The starting design was a 115-residue nanobody (VHH) that could not be placed with any certainty on its target, a four helix bundle protein from Alphaproteobacteria. All structures and effects on binding described here were computed, and none was measured at the bench.

Target sequence: MEKEGSYIKRAKDLEVYRRAYAVSLELHRATLVFPKIEQYALADQMRRSSKAICANLAEGFAKQTHSRPEFARFISMAMGSCSEVETWISYAFDLGYITQAQRDEWLHAYVHIYGMLVNLRERLK

Starting nanobody, numbered sequentially rather than by an antibody scheme: QLQLVESGGGLVQAGGSMRLSCAASRNVETFEMGWHRQAPGKQRELVAKILVGSTDYADSVKGRFTISRDNTKNTVYLQMNSLKVEDTAVYYCAAIRVVSGRTYWGQGTQVTVSS

The first variant carried S54A in CDR2, where the serine had no assignable partner. The predicted effect was that binding became neither appreciably stronger nor weaker, so the starting design remained the running best. Removing the hydroxyl left the placement uncertain.

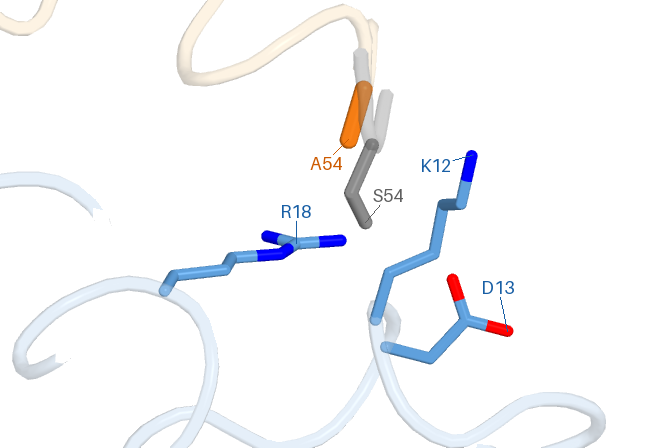
Binder S54A near target K12, D13 and R18, with the old side chain gray, the new one orange and target residues blue. Each close-up shows one of several predicted models, with close polar atoms joined by dashes; the text follows the consensus of the predictions, so the two can differ.

Next came V52L in CDR2 with R97L in CDR3, neither original residue having defined contacts. Together they decreased the predicted affinity and were dropped. With no reliable pose before or after, the structures offered no explanation.

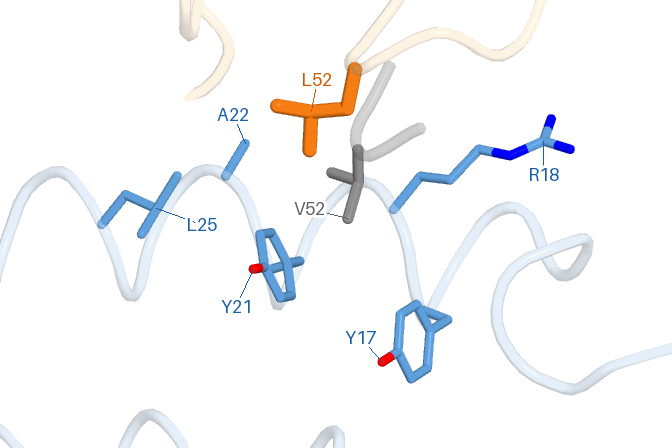
Binder V52L with target Y17, R18, Y21, A22 and L25.

N27Y replaced a CDR1 asparagine that likewise had no defined partner. Computed affinity showed an improvement over the running best, and the substitution was kept. The nanobody now took a definite position, with its Y27 against target R29. An aromatic ring offers a broad surface for an arginine to lie on, which may have anchored the loop.

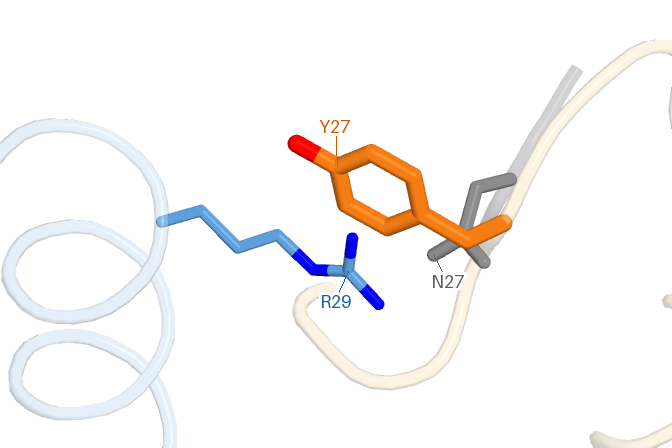
Binder N27Y with target R29.

Y27D then exchanged that tyrosine for aspartate, while D56Y changed a CDR2 residue with no consistent target contact. After these substitutions, the predicted affinity was far lower. The defined pose disappeared too. Losing the ring on target R29 was a plausible cause, although D56Y could have contributed.

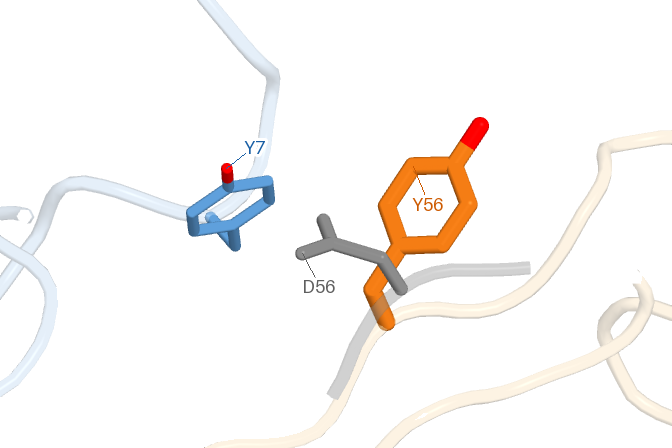
Binder D56Y with target Y7.

L51F altered a CDR2 leucine that rested on target R18. Of the running best and this variant, the better predicted binder was the variant, which was carried forward. The phenylalanine reached target A22 as well as R18, and binder E32 gained a salt bridge to that arginine. Binder S54 lost its hydrogen bond to target R18, and binder V99 left target E105 and W106. The broader ring and new charge pair apparently outweighed those losses.

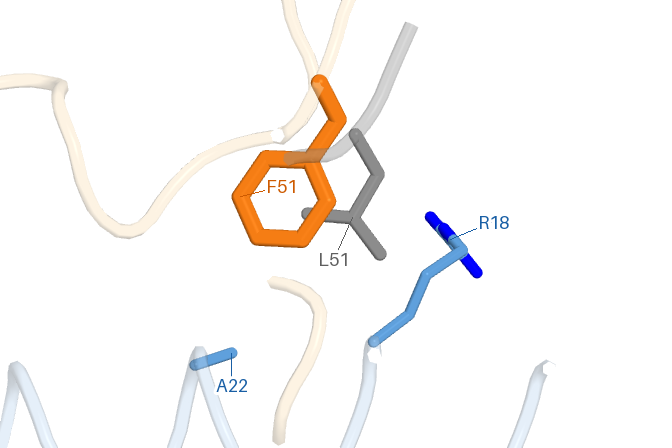
Binder L51F with target R18 and A22.

E29K and V99K came together. In CDR1, E29 had touched target L25 and formed a salt bridge with target R29; in CDR3, V99 had lain against target A22, V23 and E26. The expected effect was much weaker binding. No dependable pose remained, perhaps because one lysine faced a like charge while the other brought a charge into a partly nonpolar patch.

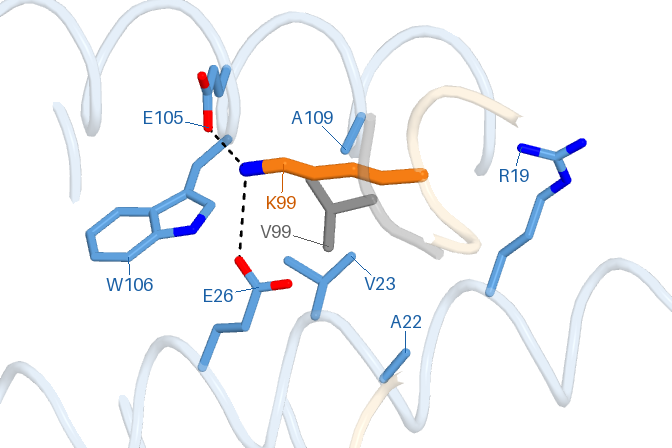
Binder V99K with target R19, A22, V23, E26, E105, W106 and A109.

T30V changed a CDR1 threonine that sat against target L25 and E26. It left the modelled affinity essentially unaltered and was not adopted. Valine, nearly the same shape, touched the same residues, suggesting that the hydroxyl mattered little.

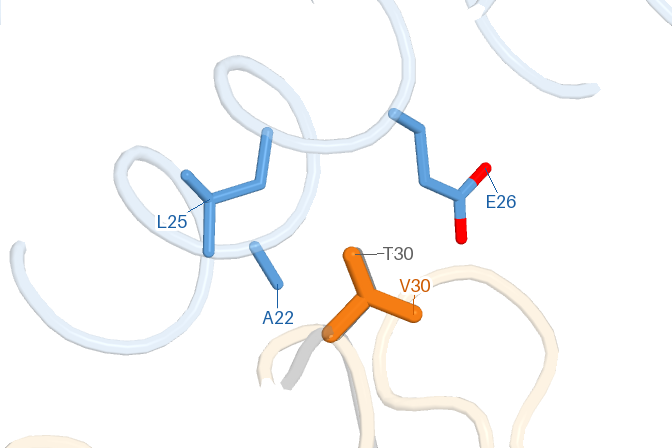
Binder T30V with target A22, L25 and E26.

The next variant combined E29D, V52I and S54V. Binder E29 had contacted target L25 and R29, binder V52 had leaned on target K12 and Y21, and binder S54 had hydrogen bonded to target D13. Predicted affinity improved on the running best, and all three were retained.

The shorter D29 kept the salt bridge to target R29 but let go of L25. Binder I52 lay against target Y17 and Y21 and made a backbone hydrogen bond to target K12, against which binder V54 now rested. Better nonpolar packing by CDR2 was a reasonable interpretation, though the individual contributions could not be separated.

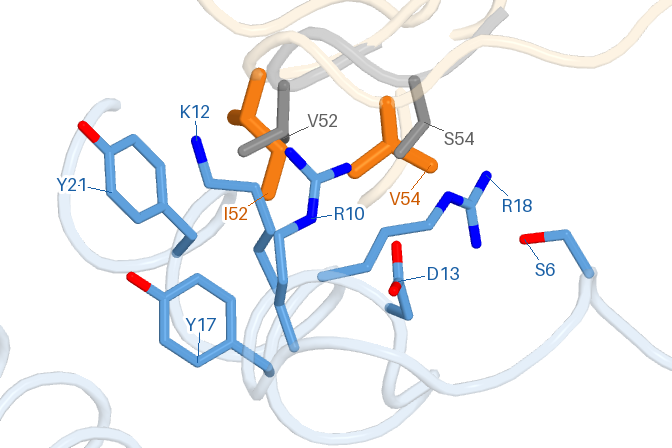
Binder V52I and S54V with target residues including K12, D13, Y17 and Y21.

F51D, V54W and R97Y replaced, respectively, the ring on target R18 and A22, the valine on target K12, and an arginine forming salt bridges with target E26 and E105. Afterward, the computed affinity was far lower.

Binder D51 paired with target R18 but lost A22, binder W54 only grazed target G5 and R18, and binder Y97 touched and hydrogen bonded to target E26 without either salt bridge. Binder I52 also lost its hold on target K12 and Y17. New contacts elsewhere, including a salt bridge from binder R26 to target E26, evidently did not compensate.

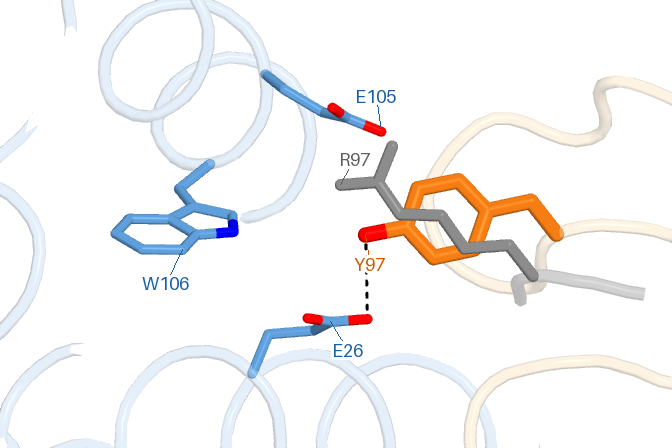
Binder R97Y with target E26, E105 and W106.

E32R and V98K changed the CDR1 glutamate paired with target R18 and the CDR3 valine lying on target R18, R19 and A22. Of the two designs, the running best was predicted to bind far better. The variant had no settled placement, probably because it brought two positive charges toward those arginines.

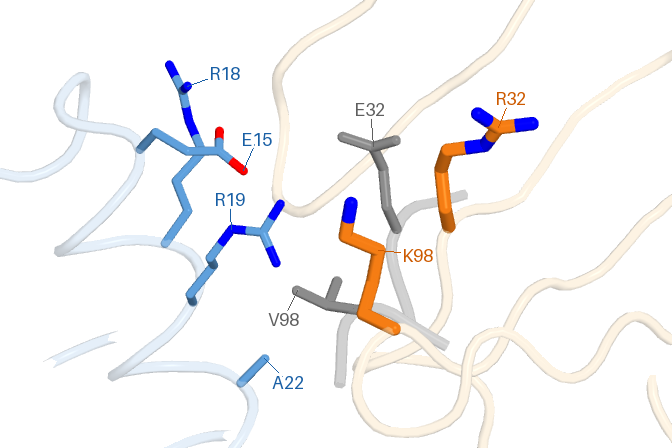
Binder V98K and E32R with target E15, R18, R19 and A22.

G53M added a side chain at a CDR2 glycine that made no lasting contact with the target. The predicted effect was weaker binding. Methionine found no steady partner either, and neighboring I52 traded its backbone hydrogen bond to target K12 for simple packing. Glycine may have allowed a loop shape that supported that bond.

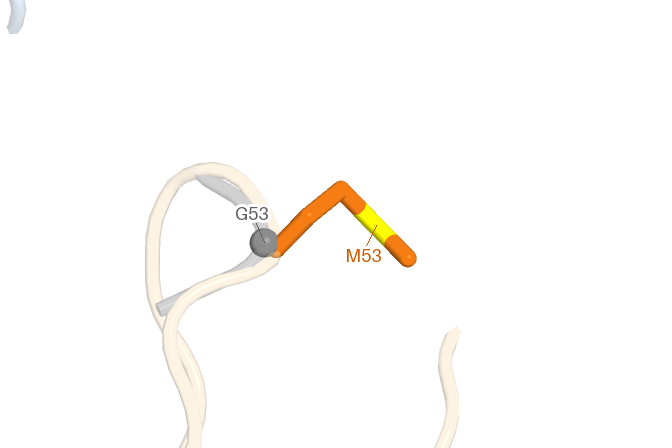
Binder G53M, with no target residue near enough to draw.

E32R was then tried alone, again replacing the partner of target R18. This change decreased the modelled affinity. The new arginine formed a salt bridge with target E15 but sat close to target R18 and R19, while binder I52 and V54 shifted from their target K12 contacts onto R18. Repulsion and the displaced loop probably cost more than the new pairing returned.

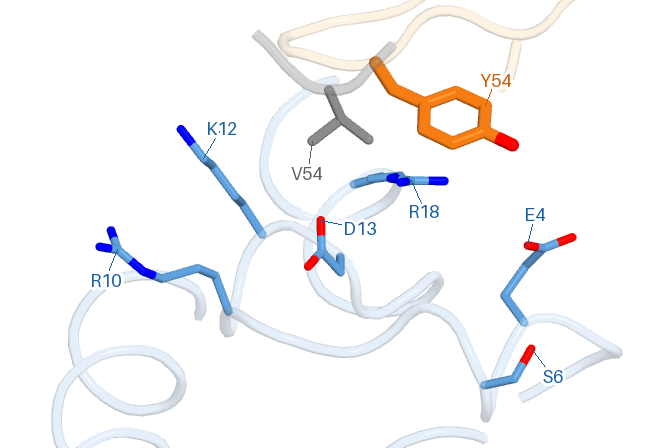
Binder V54Y with target E4, S6, R10, K12, D13 and R18.

That arginine variant was in fact preceded by V54Y with R97L, which replaced the valine on target K12 and the arginine paired with target E26 and E105. Computed affinity showed a steep decline from the running best. The pose became indeterminate; leucine could not supply the salt bridges, but the pair did not separate that loss from the effect of tyrosine's bulk.

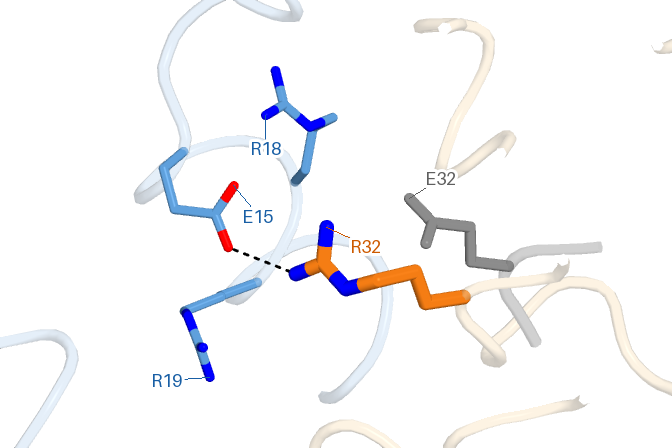
Binder E32R with target E15, R18 and R19.

F51K, which followed E32R, replaced the ring spanning target R18 and A22. After it, the predicted affinity was far lower. The lysine sat near target R18, binder E32 lost its salt bridge there, and binder I52 lost its contacts with target K12 and Y17. Charge repulsion and lost packing seemed to unsettle the whole neighborhood.

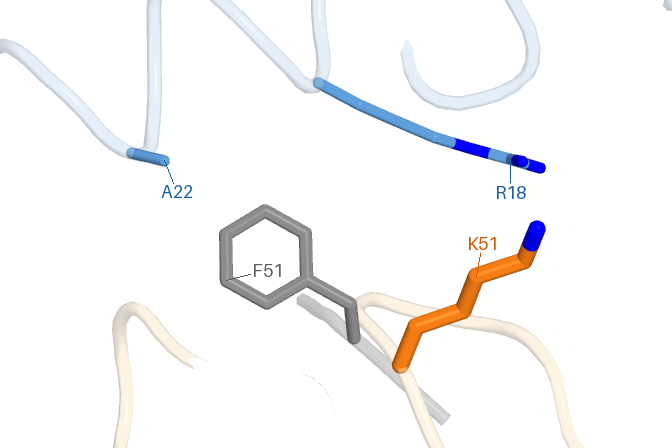
Binder F51K with target R18 and A22.

V54Y alone exchanged the valine resting on target K12. Between this variant and the running best, the prediction strongly favored the running best. Tyrosine moved onto target R18, as did binder I52, while binder E32 and V98 lost their contacts with that arginine. The large ring apparently crowded out more useful partners.

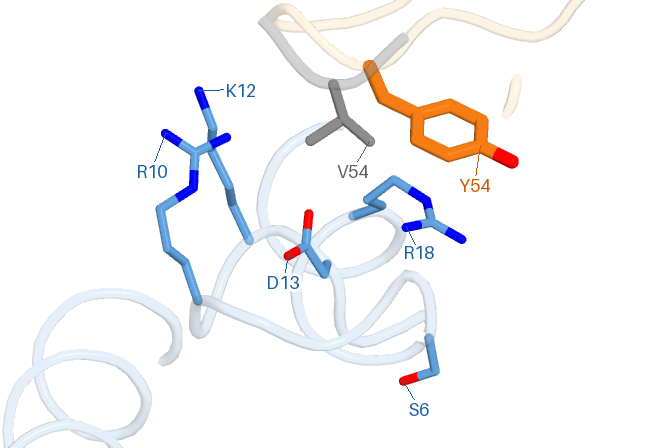
Binder V54Y with target S6, R10, K12, D13 and R18.

D29L with F51K changed the aspartate paired with target R29 and the ring on target R18 and A22. The expected effect was much weaker binding. The nanobody could no longer be placed reliably. F51K had been damaging alone, and removing the acid may have released another anchor.

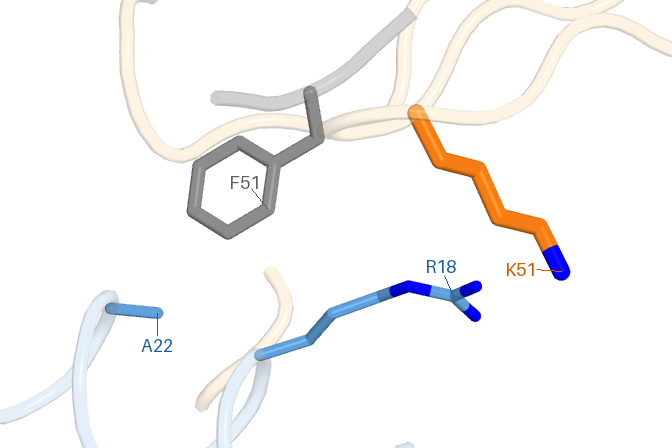
Binder F51K, from the variant with D29L, beside target R18 and A22.

T30V returned alongside V98I. The threonine had touched target L25 and E26, and the valine target R18, R19 and A22. The pair increased the predicted affinity and was kept. Binder V30 retained its neighbors, while binder I98 touched target R18 and A22. Binder F51 gained target L25 and binder R97 settled against target E26, although binder V99 left target A22. The earlier neutral T30V result pointed toward isoleucine, but came from a different background.

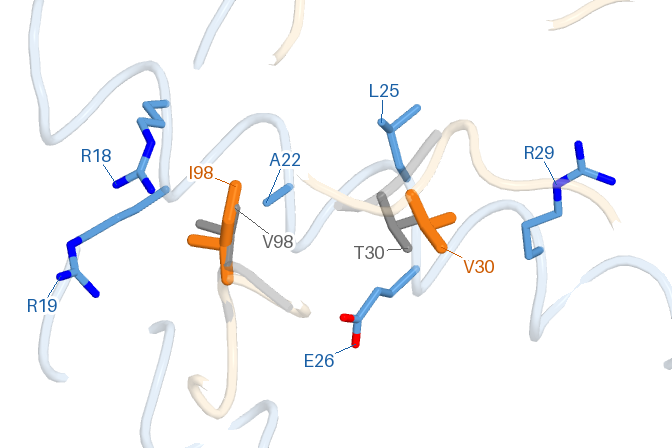
Binder V98I and T30V with target R18, R19, A22, L25, E26 and R29.

This was the best design overall, carrying N27Y, E29D, T30V, L51F, V52I, S54V and V98I. It had a confidently modelled interface and was predicted to bind far better than the start.

Final sequence: QLQLVESGGGLVQAGGSMRLSCAASRYVDVFEMGWHRQAPGKQRELVAKIFIGVTDYADSVKGRFTISRDNTKNTVYLQMNSLKVEDTAVYYCAAIRIVSGRTYWGQGTQVTVSS

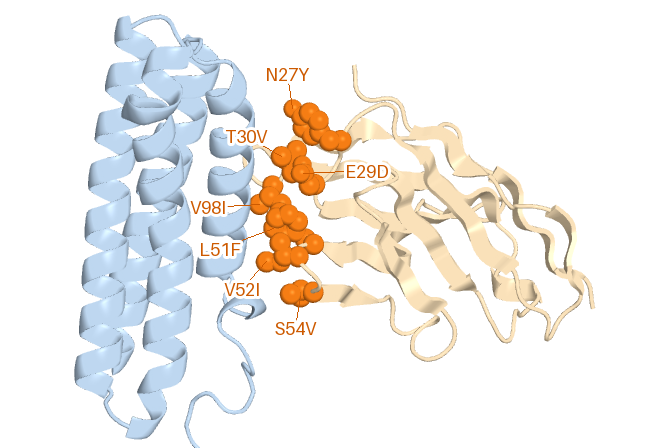
The final complex, with target pale blue, binder pale orange and side chains differing from the start as orange spheres.

The predictions favored nonpolar packing on the target's helices, flanked by complementary charges. In the binder, that meant phenylalanine at 51 over target R18, A22 and L25, tyrosine at 27 against target R29, and branched aliphatic residues at 30, 52, 54, 98 and 99, although threonine had served about equally at 30. Acids at binder 29 and 32 met target R29 and R18, while arginine at binder 97 met target E26 and E105. The predictions disfavored positive charges near target R18 and R19, a bulky aromatic at binder 54, and methionine in place of the binder's glycine at 53.